Client: What surface does this minibinder cover on its target, a DUF3293 domain-containing protein?

Target sequence: MFSDTEIPRETIQAYLETEYFAFDDASMALKIGEPNSKLAALHTAHGVTCSAFITACNPFSQACSAKFNADRQHALARDLENLGLVAIDGMGKHPSNNWPGEASFLVLGLPLDAAKALGTQYGQNAIVWSAADATPQLILLR

Starting binder: SRKLERLLRGLGHPPEPERRRQFIKDLIYNAEALNISEEEFDEFLSRLPKKEVERVFEMIRRDEQ

Predicted structure:
Amino acid sequence: MFSDTEIPRETIQAYLETEYFAFDDASMALKIGEPNSKLAALHTAHGVTCSAFITACNPFSQACSAKFNADRQHALARDLENLGLVAIDGMGKHPSNNWPGEASFLVLGLPLDAAKALGTQYGQNAIVWSAADATPQLILLR
Amino acid sequence: SRKLERLLRGLGHPPEPERRRQFIKDLIYNAEALNISEEEFDEFLSRLPKKEVERVFEMIRRDEQ
């Protein structure tokens, strides 16, 4: 259980219910706690053993303008390019609440500690990270 | 384009028409962040049923009030 966090329980629950879409050739929707065979195939095809689903949008879960979020996503994309990492466009969307979907990246081959550092750098409450088993995990940063 | 085809495949995930419309609305909202050009987005929308596109823009206009 996530009992030692600054993040409200409702926010954590929303993250757990969110669909994390990756717009690759096969197209996939990731769910926390559910092994994903398309993600596993993607890991194998790229020769990696992990991946992270990260956004720079809406830091600290505070709604920001589309333009502000676009500028942040472009900054994150530049950071990922400078690290030599493959980043696939994605979007996190809760199926029933009114929070707008958030542009995101599925980043292949990003180790857990580096993924946490990037998420923290961009003021995120959490990231989604998968090991070789391609089971997405919610990682709280606060 | 390859990005266009990937986005069109993404529409297959939400099962209900209303959730698909919300998904399209969110792609429009995030177009700049996703680096979707105006030309790419016009092509994306042209591949959808016209009534669905009209409903999505109605949703956007209501939210802007």
């Amino acid at each position: 259980m996530f009992s030692d966090t600054e993040i409200p329980r409702e926010t954590i629950q929303a993250y757990l219910e969110t669909e994390y879409f990756a717009f690759d050739d096969a197209s996939m929707a990731l769910k926390i706690g559910e092994p994903n065979s398309k993600l596993a195939a993607l890991h194998t095809a790229h020769g990696v053993t992990c991946s992270a689903f990260i956004t720079a949008c809406n830091p600290f879960s505070q709604a920001c303008s589309a333009k502000f979020n676009a500028d942040r996503q472009h900054a994150l994309a530049r950071d990922l390019e400078n690290l030599g990492l493959v980043a696939i466009d994605g979007m996190g969307k809760h199926p029933s609440n009114n929070w707008p979907g958030e542009a995101s990246f599925l980043v292949l081959g990003l180790p857990l500690d580096a993924a946490k550092a990037l998420g923290t750098q961009y003021g995120q409450n959490a990231i989604v990270w998968s090991a070789a088993d391609a089971t997405p995990q919610l990682i709280l940063l606060r | 384009s390859r990005k266009l085809e990937r986005l069109l495949r993404g529409l297959g995930h939400p099962p209900e028409p209303e959730r698909r419309r919300q998904f399209i609305k969110d792609l429009i909202y995030n177009a700049e962040a996703l680096n979707i050009s105006e030309e790419e987005f016009d092509e994306f929308l042209s591949r959808l049923p016209k009534k669905e596109v009209e409903r999505v823009f109605e949703m956007i206009r209501r939210d802007e009030q």

Consultant: It covers strands bearing target F21, F23's neighbour M91, K93 and A103, the loop from F23 to S27, and a helix bearing A70 and H74. All structures and outcomes here are computed predictions, plausible but unmeasured. Each round modifies the parent, the best design so far. Residues are the binder's unless I assign them to the target.

Client: Do R19E and N35G compromise recognition of the target?

Consultant: No, predicted recognition is about the same, so the parent stays. R19's salt bridge to target E19 and N35's hydrogen bond to target H74 disappear. A new bridge from K3 to target D89 may compensate.

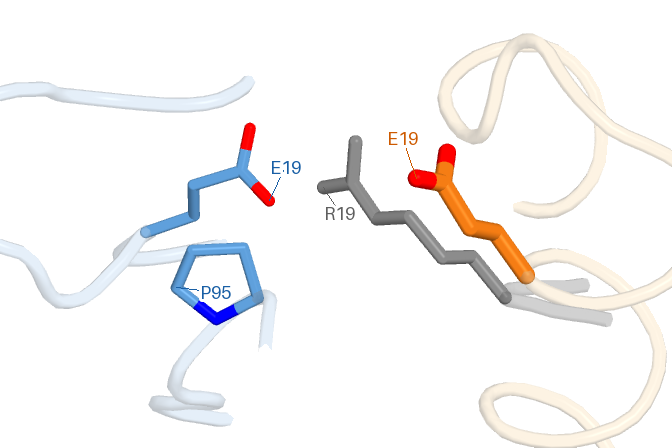
R19E near target E19 and P95, with the old side chain gray, the new one orange and target residues blue. In every panel, a dashed line is a polar contact in that particular model; the text follows the consensus of the predictions, so the two can differ.

Client: Briefly, what is the expected effect of P15T with Q22S?

Consultant: They are expected to enhance binding, and both enter the parent. Q22 only grazes target K93, whereas the shorter serine hydrogen-bonds to it. Loop position 15 makes no lasting target contact either way. The bond may help, but neither substitution is tested alone.

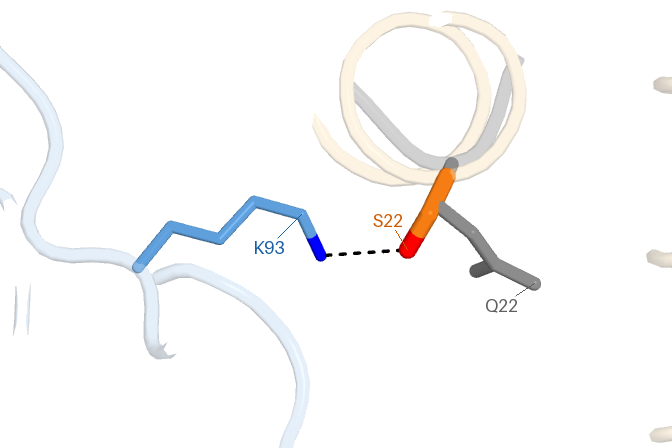
Q22S beside target K93.

Client: Consider Y29F with L34F. Do they raise, lower or preserve binding?

Consultant: They roughly preserve it in the model, and neither is kept. F29 still rests against target A66 and P100 but, lacking the hydroxyl, loses the hydrogen bond to target C64's backbone. F34 adds target F23 and G90 to leucine's contacts, so gain and loss may cancel.

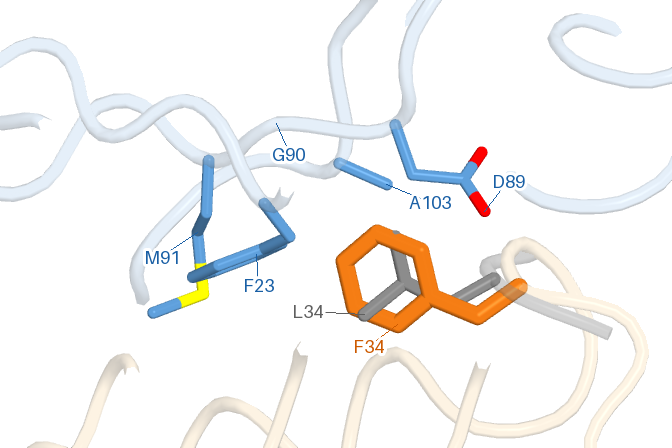
L34F among target F23, D89, G90, M91 and A103.

Client: Give a verdict on R9S with H13Q: tighter, looser or the same?

Consultant: The same, by prediction, so the parent stands. S9 gives up arginine's hydrogen bond to target D25's backbone. Q13 trades bonds to target S27 for one to target A29's backbone, while retaining the packing against target F21, M28 and A29, which may matter more.

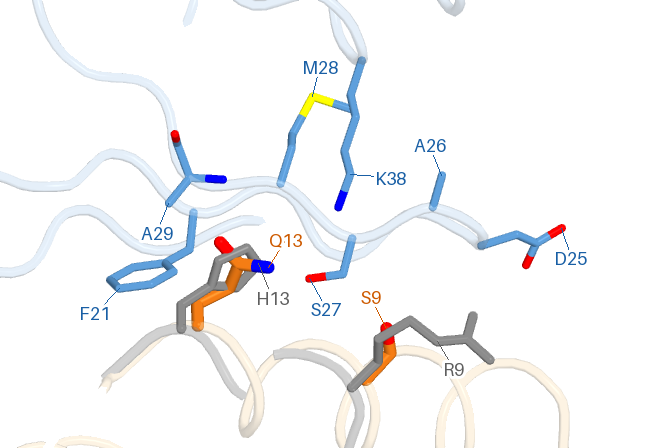
H13Q and R9S near target F21, D25, S27, M28 and A29.

Client: Is the variant with F23Q and N30Y going to bind worse?

Consultant: Yes, it is predicted to be far worse and is dropped. In the parent, binder F23 lies against target F21, F23, M91 and K93, while N30 hydrogen-bonds to the backbone of target G101 and A103. The variant cannot be placed reliably, so its contacts are unknown.

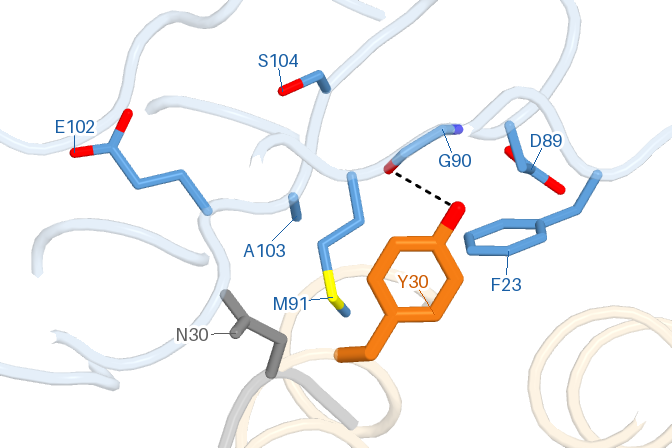
N30Y with target F23, D89, M91, E102 and A103.

Client: Do L4V and H13L compromise recognition?

Consultant: No, predicted recognition improves, and both carry forward. L13 loses histidine's bonds to target S27 but keeps target F21, M28 and A29, a nonpolar patch that plausibly suits leucine. P14 now meets target F21 too. Position 4 stays off the interface, though its contribution cannot be separated.

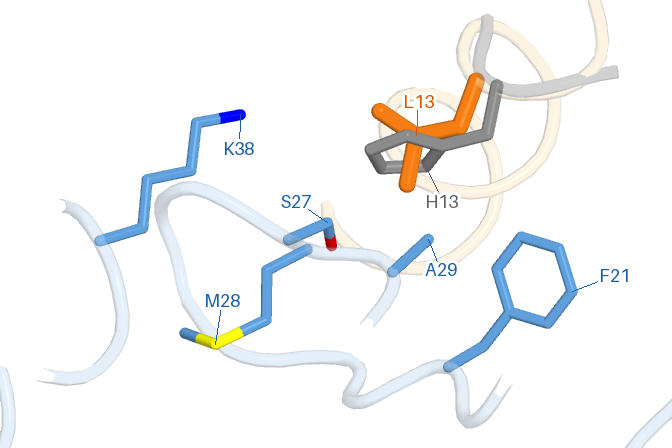
H13L beside target F21, S27, M28 and A29.

Client: What effect should I expect from R9S with N30Y?

Consultant: Expect greatly diminished binding, so the parent stays. Position 9's hydrogen bond moves from target D25's backbone to target S27's. Y30 keeps the bond to target G101 and gains one to target N58, but loses that to target A103. The ring may fit poorly where a small amide bridges two backbone sites.

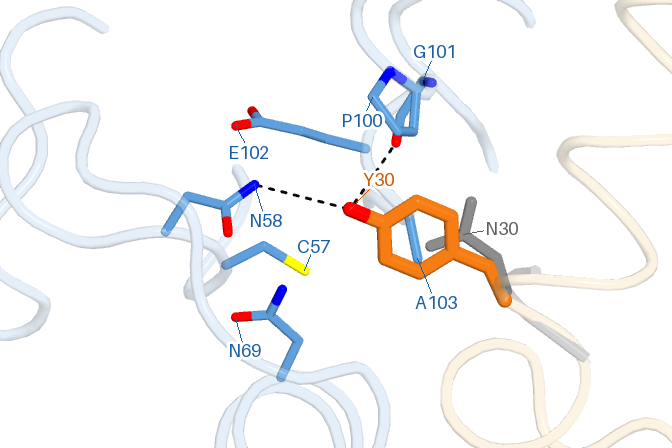
N30Y near target N58, G101, E102 and A103.

Client: Consider P14V with F41M. Is binding raised, lowered or preserved?

Consultant: Raised, in the model, making this the new parent. Valine touches target F21 from the binder's loop, as proline does, and position 41, in the third helix, has no stable target contact before or after. The contacts do not explain the gain.

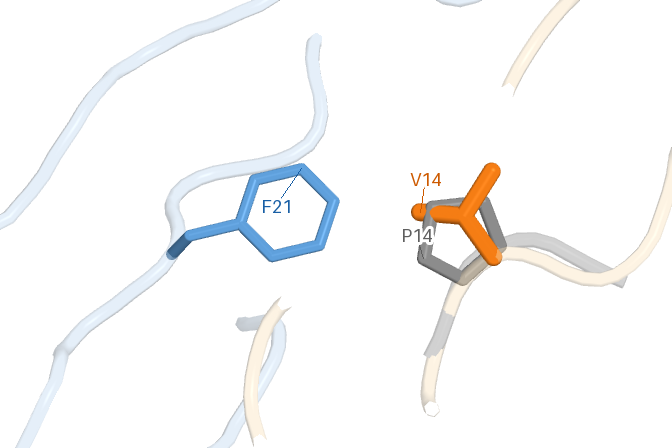
P14V beside target F21.

Client: Your verdict on F23Y with L34V: tighter, looser or the same?

Consultant: Looser, as computed, and neither is kept. Y23 retains target F21, F23 and M91 but loses K93. V34 exchanges target D89 for target F23, and N30 loses its bond to target A103. A hydroxyl may be unwelcome on this oily patch, though either substitution could be responsible.

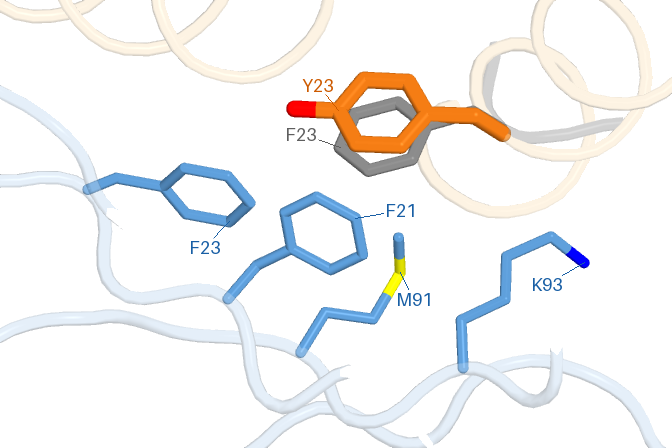
F23Y among target F21, F23, M91 and K93.

Client: Will the variant with R6G and F23D bind worse?

Consultant: Yes, predicted binding is worse, and the parent stays. G6 loses arginine's packing along the target loop and its salt bridge to target D25. D23 scarcely reaches the patch that phenylalanine covers. Both remove packing, so both may contribute.

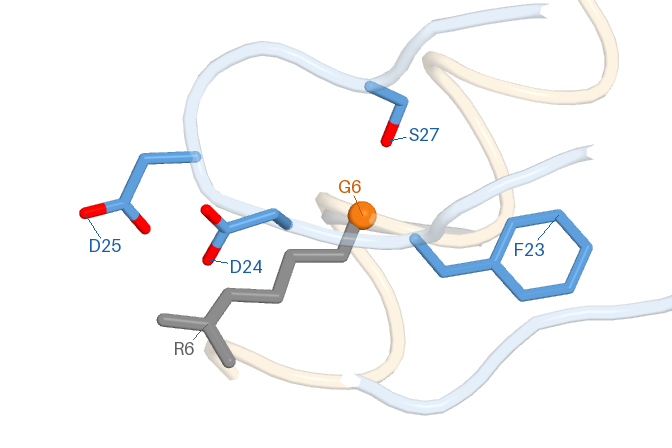
R6G beside target F23, D24, D25 and S27.

Client: Do F23Q and L34H compromise recognition?

Consultant: Yes, severely in the prediction, so both are dropped. Polar side chains replace the ring lying on the target's hydrophobic patch and the leucine against target D89 and A103. Lost nonpolar packing is a plausible cause, but no dependable bound arrangement emerges to confirm it.

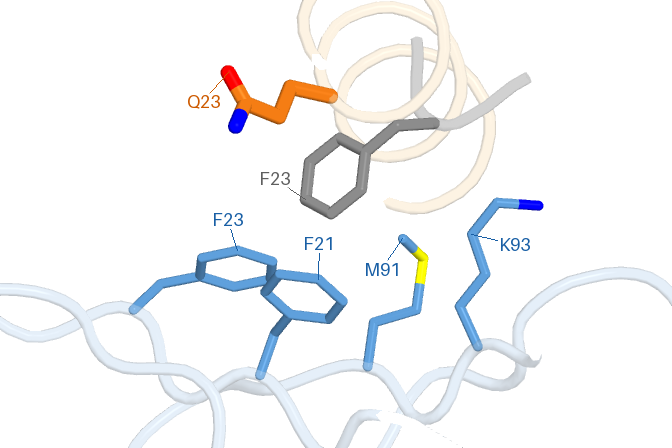
F23Q overlaid on the parent's pose, with target F21, F23, M91 and K93.

Client: In short, what is the expected effect of R6E with N35Y?

Consultant: Essentially none is expected, and the parent stands. E6 still touches target F23 and D24, but faces target D25 with a like charge instead of a salt bridge. Y35 swaps a hydrogen bond to target H74 for packing against target H74 and F105, possibly offsetting that repulsion.

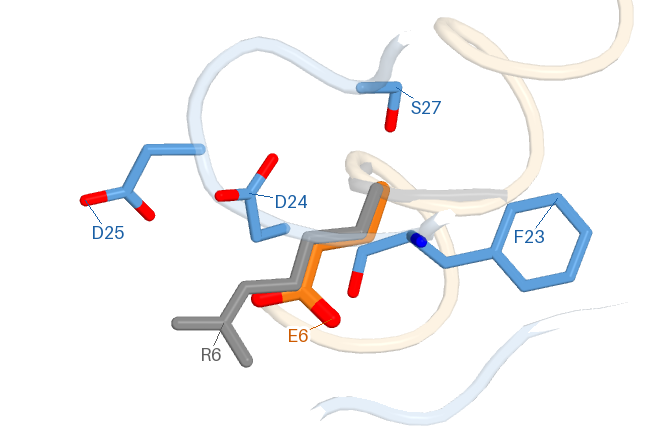
R6E beside target F23, D24, D25 and S27.

Client: Consider F23K with L34Y. Do they raise, lower or preserve binding?

Consultant: They sharply lower predicted binding and are discarded. The model finds no trustworthy placement. Burying lysine's charge where phenylalanine meets target F21, F23 and M91 would probably be costly, but tyrosine's effect near target D89 and A103 is not isolated.

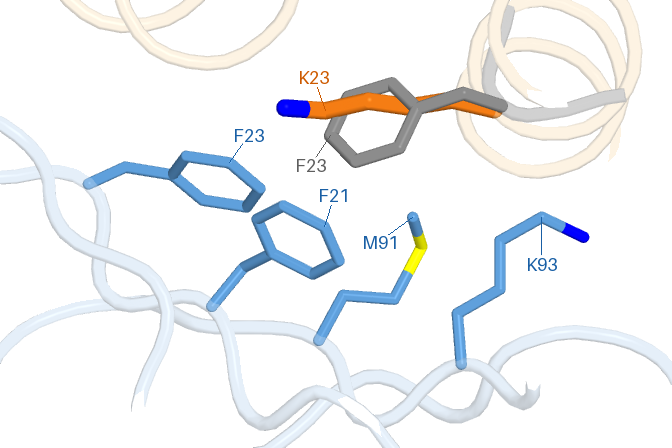
F23K overlaid on the parent's pose, with target F21, F23, M91 and K93.

Client: Give a verdict on G10Y with N30D: tighter, looser or the same?

Consultant: Much looser, by prediction, so the parent remains. Y10 adds hydrogen bonds to the backbone of target A22, F23 and D24, but R6 loses much of its hold on that loop, suggesting crowding. D30 keeps the bond to target A103 and loses target G101, perhaps because aspartate's side chain cannot donate a hydrogen bond.

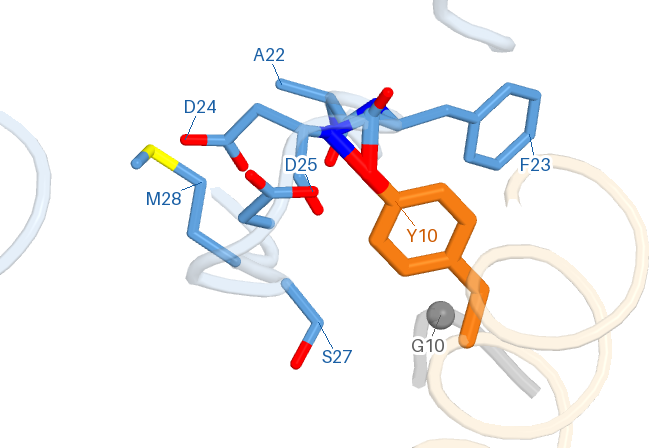
G10Y near target A22, F23, D24 and S27.

Client: Is the variant with S22V and A33G going to bind worse?

Consultant: No, about equally in the model, and it is not adopted. V22 loses the hydrogen bond to target K93, and G33 only brushes target A70 and Q73, where alanine nestles. Neither contact appears essential, which cautions against crediting serine alone for the earlier gain.

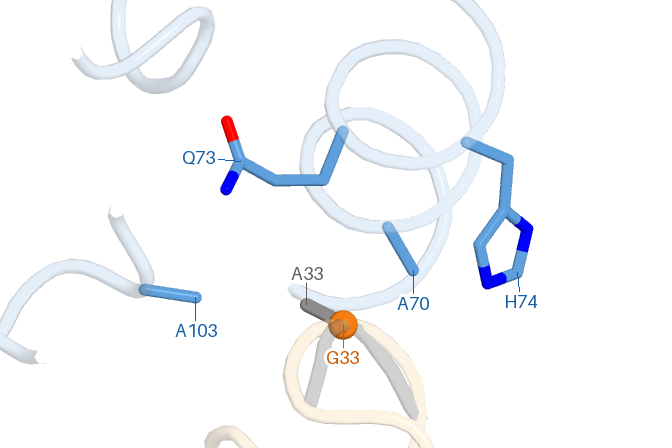
A33G near target A70, Q73, H74 and A103.

Client: Do R9L and N35S compromise recognition?

Consultant: No, predicted recognition is essentially unaffected, and the parent stays. L9 keeps target A26 but loses target D25, and S35 no longer hydrogen-bonds to target H74. These polar contacts seem dispensable, though K3 again gains a bridge to target D89.

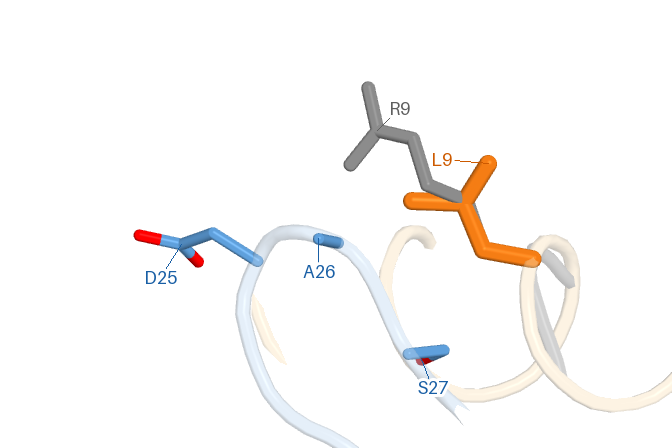
R9L beside target D25, A26 and S27.

Client: Which design comes out best overall?

Consultant: The one carrying L4V, H13L, P14V, P15T, Q22S and F41M. It is predicted to bind far better than the start, with a confidently modelled interface.

Its sequence: SRKVERLLRGLGLVTEPERRRSFIKDLIYNAEALNISEEEMDEFLSRLPKKEVERVFEMIRRDEQ

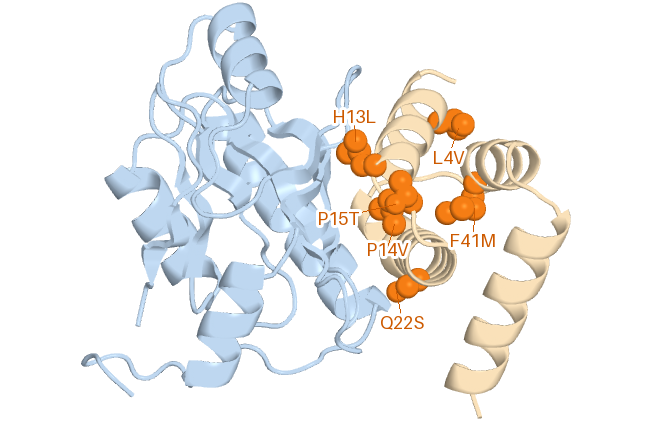
The final complex, with the target pale blue, the binder pale orange and side chains differing from the start as orange spheres.

Client: What does this target want from a binder?

Consultant: The predictions favor a second helix with phenylalanine at 23 against target F21, F23 and M91, and asparagine at 30 bonding to the backbone of target G101 and A103. Every variant replacing either fares worse, although always alongside another substitution. D26, bridging to target K93, and L27, against target F23 and M91, complete this core but are never varied.

Nearby, the favored design puts nonpolar leucine at 13 and valine at 14 against target F21. Position 34 accepts leucine or phenylalanine, while 9, 19 and 35 appear permissive. The predictions argue against polar or charged side chains at 23, bulky or acidic ones at 30 and, less certainly, a large ring at 10.